# Substitutions in a minibinder against a Muribaculum acyltransferase

Target, an acyltransferase from uncultured Muribaculum sp.: MGISKYLTQWKYRINPFKTLYFNFKYLPFKDAIIFPFLIANHVILRCLDGNVLIEAPYKRGMVRIGFRDMGIQNEKDRKTIIDLRSGSSLIFRGKASIGGGARLYTKGVLSIGDDFYLSLNSTIIAHDYVSIGNNVTVGWDSLIMDTDFHKVYNLGSMQPYSMTSPITIQDHCWICNSCQILKGSNIPEDSIIASMSLVNRELSTPPHSLLAGIPVQLKKTGITHKR

Starting minibinder, 86 residues: MRVEESRHNNAVRLRLEIEGRPIRVILPFRPDGVRALIIDTDPRGRERVRFVPAEDAADRLRLSDRARRELRRLLRAVVRSFLAAR

Backbone model:
């Protein structure tokens, strides 16, 4: 029990070498010495062939990757992975928290607005384009994925359907736990997507809506959340 | 039009002031073509972010015809310069 608690504390502490490497790889010297990025010990920097940009005033620790966001997280939780393929860009337009066990994969462009929170074990796959607005919260075990990964053909014409379609999550959305946000999703501002829901299309619902289901349906309007 | 350009890690960042409005354009590295991430503010003061082909970027902004032509020329020059340095 004592050694388990020690390993958990270590897992979620800053890794000085990964943090140094990440900041100086992606930022000019004058900005890197501020250390806008903090990387936790367990984080796997699987592929860093893409680019990372901060399009906001630099502040120390404004982007935190792999840290503990829930008290139940321990040393056995899955590792955070950052995988940036050649030609890709990860763009932070403000402060962000990428929680322990979360995973980011991009071959295209992933743009993340200010005050972003991605909780335990949630995954973002940006094969083409994923745009996340300001003040967005993504609960645990959720998936955001703009690709089918495989081509699908019309049998008659043998014309391929588009493998990707952009995702937009507008400002002040709360994606609750265990949701799937699939290619072509566009979620209006101030929306709440209830737990265990599927979004797979452009939504025409008004701001301040609660949506739920597989696929989502409008359940209530005139609601909001505070983070 | 005021223009501040910076380059780092195969991306070009443009901070522009056009007709009194701040506009940011990011041209990230892409091996399959050049698209532009356009960041501006709508009349409500909310940030808008769009990712479009670089040649279309000026047309996606509400600008006077003169400003649109000037921006189009700038973006073409920046893209040409960026690709030549590769």
């Amino acid at each position: 029990m004592g050694i388990s608690k020690y390993l958990t504390q270590w897992k979620y502490r800053i890794n000085p070498f990964k943090t140094l490497y990440f900041n100086f790889k992606y930022l000019p010297f004058k900005d890197a010495i501020i250390f806008p990025f903090l990387i936790a010990n367990h984080v796997i920097l699987r592929c860093l062939d893409g680019n990372v940009l901060i399009e906001a005033p630099y502040k120390r620790g404004m982007v935190r990757i792999g840290f503990r966001d829930m008290g139940i997280q321990n040393e056995k939780d899955r590792k955070t992975i950052i995988d940036l393929r050649s030609g890709s860009s990860l763009i932070f337009r403000g402060k962000a928290s990428i929680g322990g066990g979360a995973r980011l994969y991009t071959k295209g462009v992933l743009s993340i607005g200010d005050d972003f929170y991605l909780s335990l074990n949630s995954t973002i796959i940006a094969h083409d384009y994923v745009s996340i607005g300001n003040n967005v919260t993504v609960g645990w075990d959720s998936l955001i994925m703009d690709t089918d990964f495989h081509k699908v053909y019309n049998l008659g014409s043998m014309q391929p359907y588009s493998m990707t379609s952009p995702i937009t999550i507008q400002d002040h959305c709360w994606i609750c736990n265990s949701c799937q946000i699939l290619k072509g999703s566009n979620i209006p501002e101030d929306s709440i997507i209830a737990s265990m829901s599927l979004v797979n299309r452009e939504l025409s619902t008004p701001p301040h809506s609660l949506l739920a289901g597989i696929p989502v349906q409008l359940k209530k309007t005139g609601i909001t959340h505070k983070r | 039009m005021r223009v501040e350009e910076s380059r780092h890690n195969n991306a070009v960042r443009l901070r522009l002031e056009i007709e009194g409005r701040p506009i940011r354009v990011i041209l990230p590295f892409r091996p399959d073509g050049v698209r532009a991430l356009i960041i501006d503010t709508d009349p409500r003061g909310r940030e808008r972010v769009r990712f479009v082909p670089a040649e279309d970027a000026a047309d996606r902004l509400r600008l006077s015809d003169r400003a649109r032509r000037e921006l189009r020329r700038l973006l073409r020059a920046v893209v040409r310069s960026f690709l030549a340095a590769r």

The site lay on strands and neighbouring loops of the target. It combined a hydrophobic surface (L53, I91, V109 and Y129) with acidic residues (E55, D128 and E189) and the basic R93. All structures and binding effects described here came from computation rather than measurement. Each design was built from the best one so far, called the working design, and compared with it.

## S6→Q + N10→D

The binder bearing S6→Q + N10→D was predicted to engage the target about as tightly as the starting design. Binder position 6 made no stable contact in either form, and position 10 lost only a marginal contact with target N51. Neither substitution was kept.

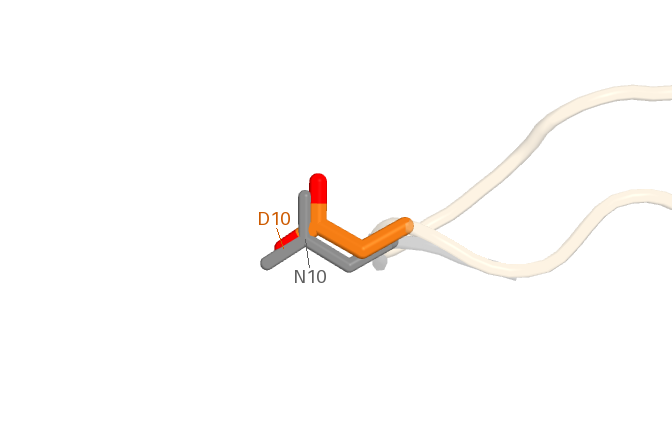
Binder N10→D, with the old side chain gray and the new one orange; target residues, blue in other close-ups, are too distant to be drawn. The close-ups each come from a single predicted structure, whose polar contacts are dashed; a bond that most other predictions lack is treated as absent in the text.

## R50→K + F51→D

In the presence of R50→K + F51→D, predicted binding was greatly diminished, and the binder could not be placed reliably. Binder R50 had only grazed target Y129, whereas F51 had rested against target V109 and Y129. Putting a carboxylate on that hydrophobic surface was probably the greater cost. The pair was discarded.

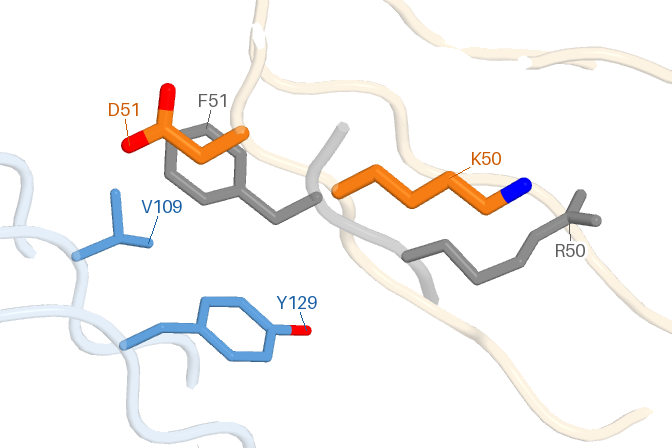
Binder F51→D + R50→K, with target V109 and Y129.

## R15→E + L37→W

When R15→E + L37→W was applied, binding was expected to weaken sharply, and the pair was dropped. No dependable model of the complex emerged. Binder R15 had formed a salt bridge with target E55, which glutamate could repel. Binder L37 had lain against target I91 and Y129, where tryptophan may have been too bulky.

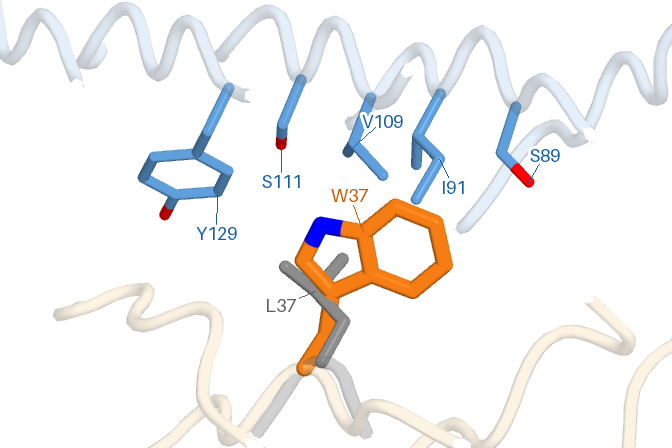
Binder L37→W, with target S89, I91, V109, S111 and Y129.

## R24→E + I26→Y

The binder with R24→E + I26→Y was a far weaker predicted hit than the working design and was set aside. Both original residues had contacted target E55, with R24 supplying a salt bridge and a hydrogen bond to its backbone. Charge repulsion or crowding by tyrosine could explain the loss, although the variant's placement was uncertain.

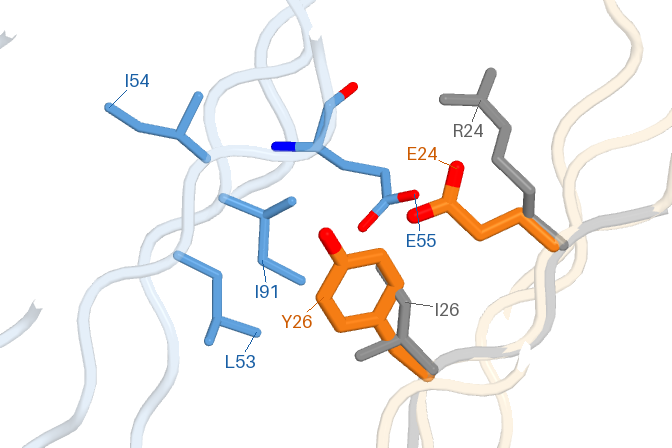
Binder I26→Y + R24→E, laid onto the earlier design's pose, with target L53, I54, E55 and I91.

## R13→Q + E19→D + R30→Q + P43→E

The R13→Q + E19→D + R30→Q + P43→E variant was predicted to bind more avidly and became the working design. Binder Q13 kept the hydrogen bond to the backbone of target I54 and replaced the salt bridge to target E55 with a hydrogen bond, suggesting that a neutral amide sufficed there. Binder position 30 remained peripheral, positions 19 and 43 made no lasting contact, and L37 lost its contact with target I91. These contacts did not clearly explain the gain.

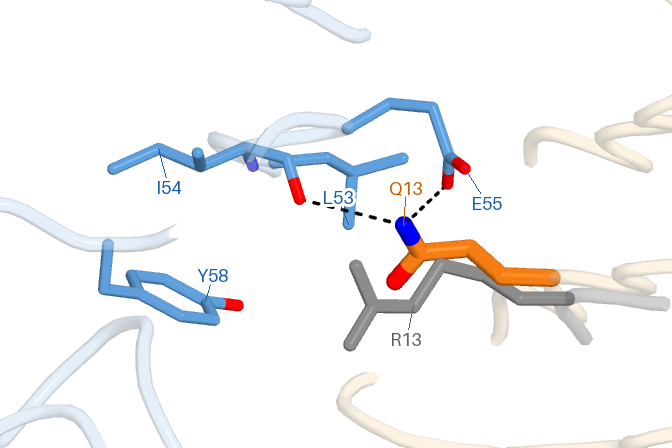
Binder R13→Q, with target L53, I54, E55 and Y58.

## N9→P + P22→A + P31→E + F51→Y

The binder bearing N9→P + P22→A + P31→E + F51→Y was modelled as engaging the target about as tightly as the working design, which was retained. Binder Y51 preserved the aromatic contact with target V109 and Y129. Binder position 9 lost hydrogen bonds to target K25 and N51, position 31 left target G87, and position 22 stayed off the interface. Binder H8 moved from target Y26, L27 and P28 to L53, which binder Q13 and I26 also reached, perhaps offsetting the losses.

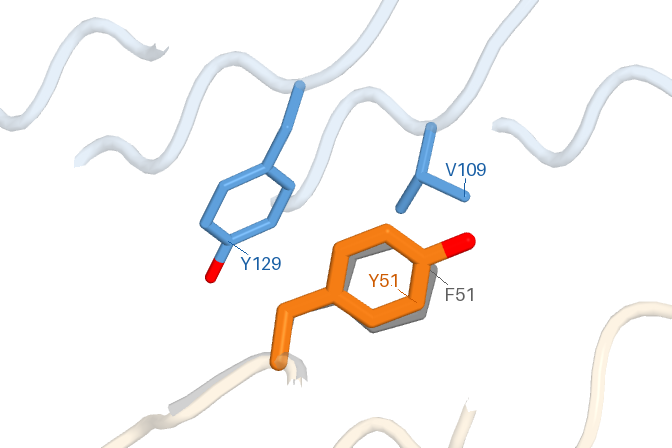
Binder F51→Y, with target V109 and Y129.

## N9→R + F51→Y

In the presence of N9→R + F51→Y, computed binding appeared essentially unaffected, and the pair was not adopted. Binder Y51 again covered target V109 and Y129, while R9 gave up the asparagine's hydrogen bonds and only skimmed target N51. In possible compensation, binder H8 shifted to target L53, joined by Q13, and binder Q30 gained a hydrogen bond to the backbone of target G87.

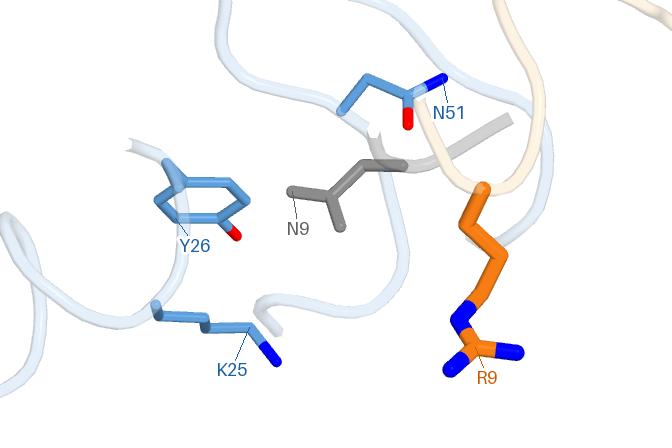
Binder N9→R, with target K25, Y26 and N51.

## L37→M + R46→E

When L37→M + R46→E was applied, binding was expected to weaken greatly, with no reliable bound arrangement. Binder R46 had formed salt bridges with target E189 and D190, so charge reversal plausibly turned attraction into repulsion. Binder M37 may also have fitted target Y129 less well than leucine. Neither was kept.

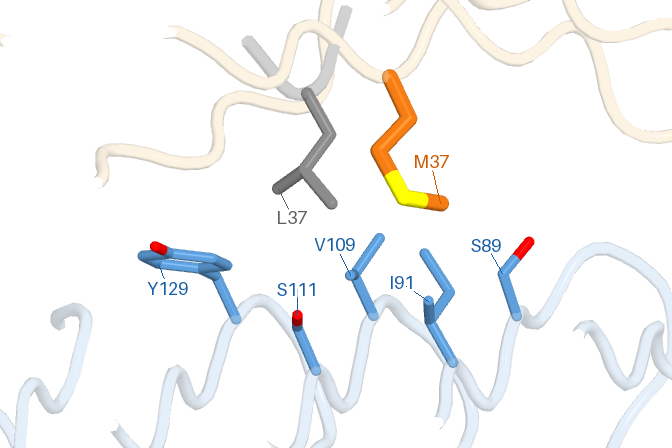
Binder L37→M, with target S89, I91, V109, S111 and Y129.

## F29→E + R35→H + I39→N + E47→A

The binder with F29→E + R35→H + I39→N + E47→A was a much weaker predicted hit and was rejected. Its position on the target was unresolved. Previously, binder F29 had lain against target G87, and R35 had paired with target D128. Binder I39 and E47 had held target R93 through nonpolar contact and a salt bridge, respectively, and E47 had hydrogen-bonded to target N134. Disrupting any of these could have contributed.

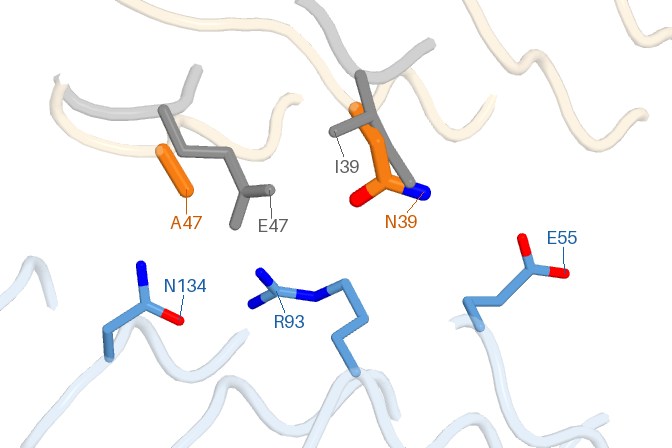
Binder E47→A + I39→N, with target E55, R93 and N134.

## S6→Q + R24→S

The S6→Q + R24→S variant was predicted to bind more avidly than the working design and replaced it. Binder Q6 now reached target P28, while S24 lost the salt bridge to target E55 but still touched and hydrogen-bonded to it. Binder H8 moved from target Y26, L27 and P28 to L53, which Q13 also contacted, and binder N10 gained a backbone hydrogen bond with target N51. The smaller serine may have let the binder settle better, but its effect was not isolated.

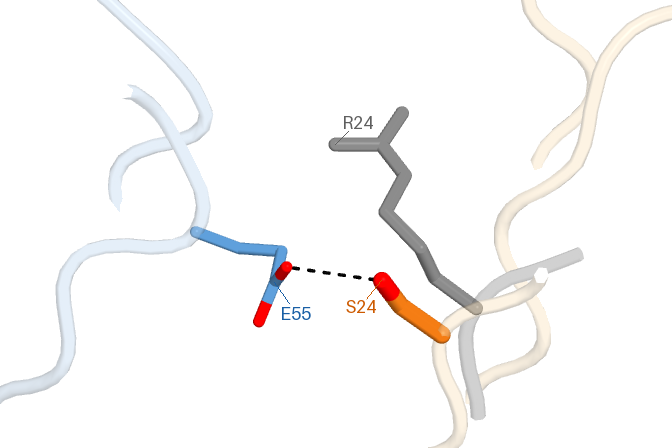
Binder R24→S, with target E55.

## R35→S + L37→R + I39→V + R46→K

The binder bearing R35→S + L37→R + I39→V + R46→K was predicted to engage the target far less tightly and was discarded. It had no well-defined placement. Binder L37 had contacted target I91 and Y129, probably a poor setting for a charge. The other substitutions shortened binder I39, beside target E55 and R93, and replaced the arginines paired with target D128 and E189.

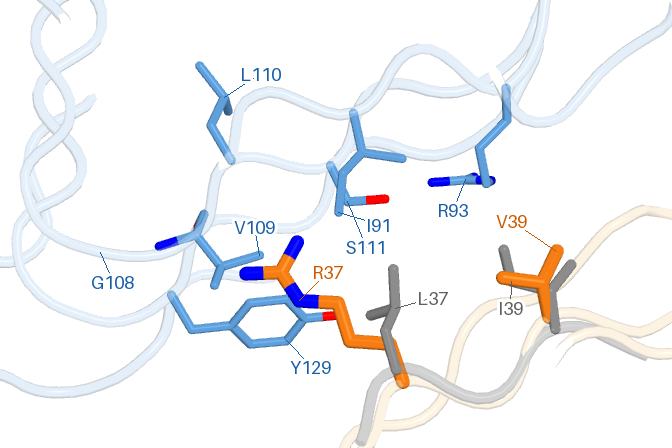
Binder L37→R + I39→V, laid onto the earlier design's pose, with target residues including I91, R93, V109 and Y129.

## R15→N + Q30→N + R46→I + F51→Y

In the presence of R15→N + Q30→N + R46→I + F51→Y, modelled binding was greatly diminished, and the set was dropped. Binder positions 15 and 46 lost their salt bridges to target E55 and E189, and positions 15 and 30 lost hydrogen bonds to the backbones of target I54 and G87. These losses were likelier causes than binder Y51, which kept its contacts and had been tolerated earlier.

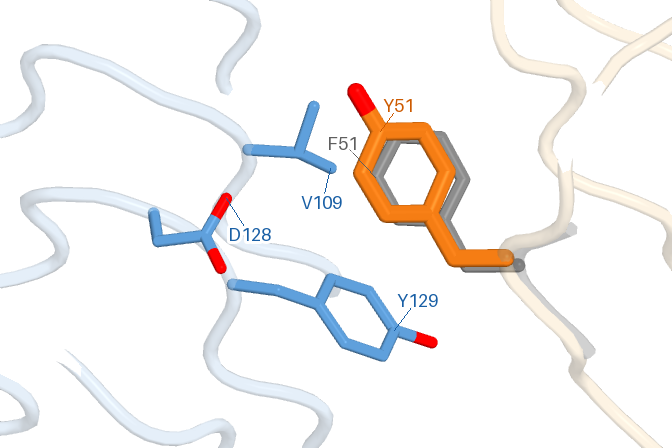
Binder F51→Y, with target V109, D128 and Y129.

## Q30→I + L37→Q + E47→V + F51→E

When Q30→I + L37→Q + E47→V + F51→E was applied, binding was expected to weaken severely, and no trustworthy complex was obtained. Binder positions 37 and 51, which had covered target I91, V109 and Y129, became polar. Binder positions 30 and 47, which had made polar bonds to target G87, R93 and N134, became hydrophobic. Either mismatch could have been responsible, and the working design stood.

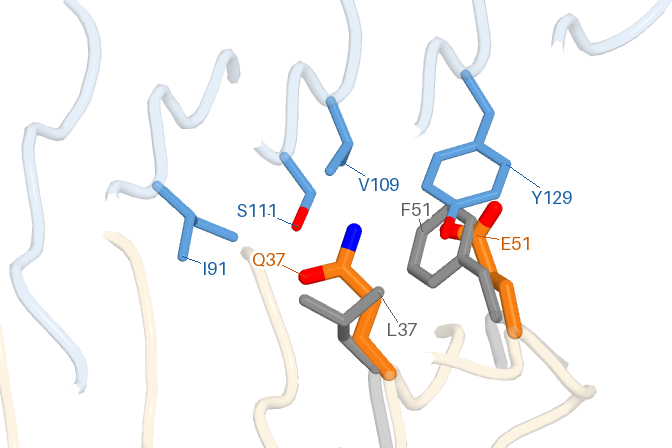
Binder L37→Q + F51→E, laid onto the earlier design's pose, with target I91, V109, S111 and Y129.

## N9→K + P28→L

The binder with N9→K + P28→L was a stronger predicted hit and became the working design. Binder P28 had touched only target V109, whereas L28 also reached target S89 and I91. Binder K9 lost a backbone hydrogen bond with target N51, making only glancing contact with it and target D49. Elsewhere, binder I26 gained contact with target E55, and Q30 lost its bond to target G87. Fuller coverage of the hydrophobic surface by leucine was the likeliest explanation, though it was not tested alone.

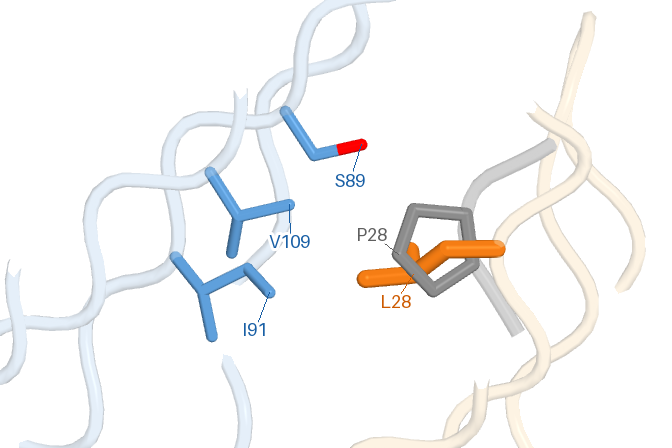
Binder P28→L, with target S89, I91 and V109.

## K9→R + F51→L

The K9→R + F51→L variant was expected to bind about as well as the working design and was not carried forward. Binder L51 still met target V109 and Y129, suggesting that an aromatic ring was dispensable. Binder R9 approached the similarly charged target K25, while binder A11 gained contact with target L53 and R35 hydrogen-bonded to the backbone of target D128.

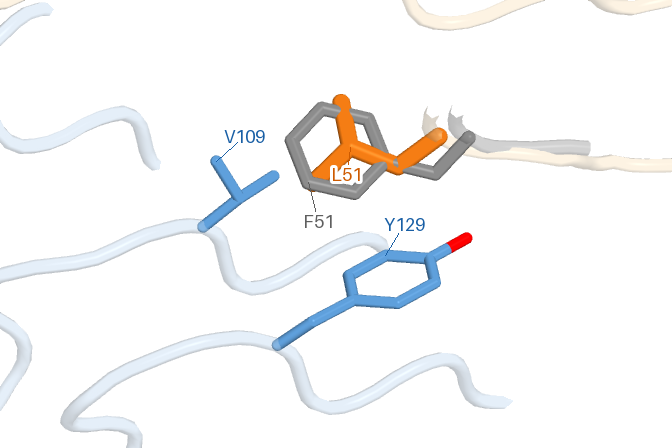
Binder F51→L, with target V109 and Y129.

## Q6→E + A11→G + Q13→R + F51→L

The binder bearing Q6→E + A11→G + Q13→R + F51→L was predicted to engage the target less tightly and was not kept. Binder position 6 exchanged contact with target P28 for a potentially repulsive approach to target D31. Binder G11 no longer brushed target L53, and L28 lost target I91. These changes may have outweighed the salt bridge to target E55 and hydrogen bond to target Y58 gained by binder R13. Binder L51 retained the phenylalanine's contacts.

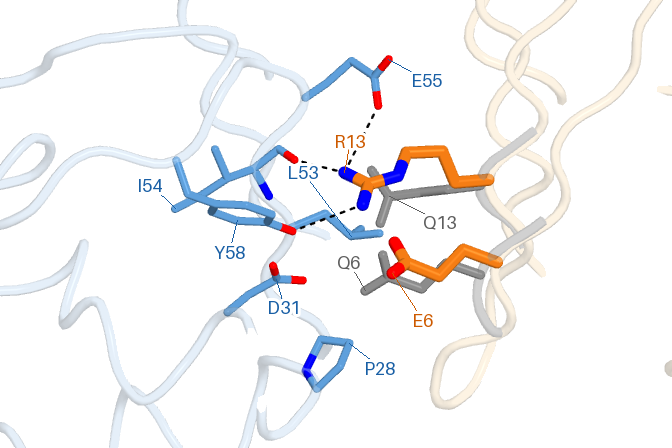
Binder Q13→R + Q6→E, with target P28, D31, L53, I54, E55 and Y58.

## Final design and preferences of the site

The best design carried S6→Q + N9→K + R13→Q + E19→D + R24→S + P28→L + R30→Q + P43→E and was predicted to bind far better than the starting design, with a confidently modelled interface.

Final sequence: MRVEEQRHKNAVQLRLEIDGRPISVILLFQPDGVRALIIDTDERGRERVRFVPAEDAADRLRLSDRARRELRRLLRAVVRSFLAAR

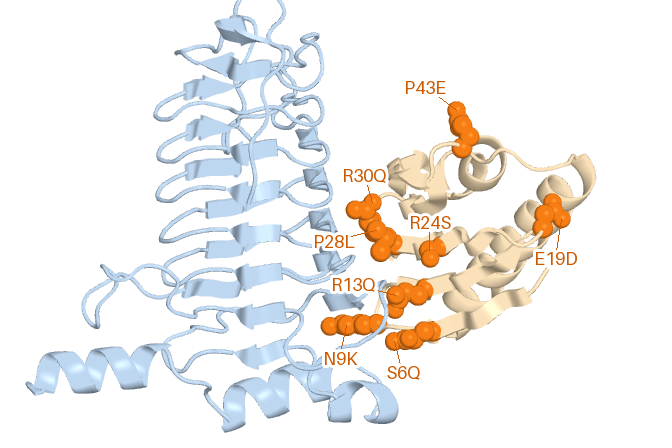
The final complex, with the target pale blue, the binder pale orange and side chains that differ from the start as orange spheres.

The predictions favored hydrophobic side chains at binder positions 26, 28, 37 and 51, covering target L53, I91, V109 and Y129. Leucine suited positions 28 and 37, while position 51 accepted phenylalanine, tyrosine or leucine. Around this patch they favored complementary charges: binder R15 for target E55, binder R46 for target E189, and binder E47, supported by I39 and V49, for target R93. Neutral hydrogen-bonding residues at binder positions 13 and 24 sufficed beside target E55, and binder position 9 was permissive.

The predictions argued against acidic residues at binder positions 6, 15, 24 and 46, which faced target carboxylates, and at position 51 on the hydrophobic patch. Every design that replaced binder L37 or R46, even conservatively, had much weaker predicted binding. Those substitutions always came with others, so keeping both residues was the cautious reading rather than a demonstrated requirement.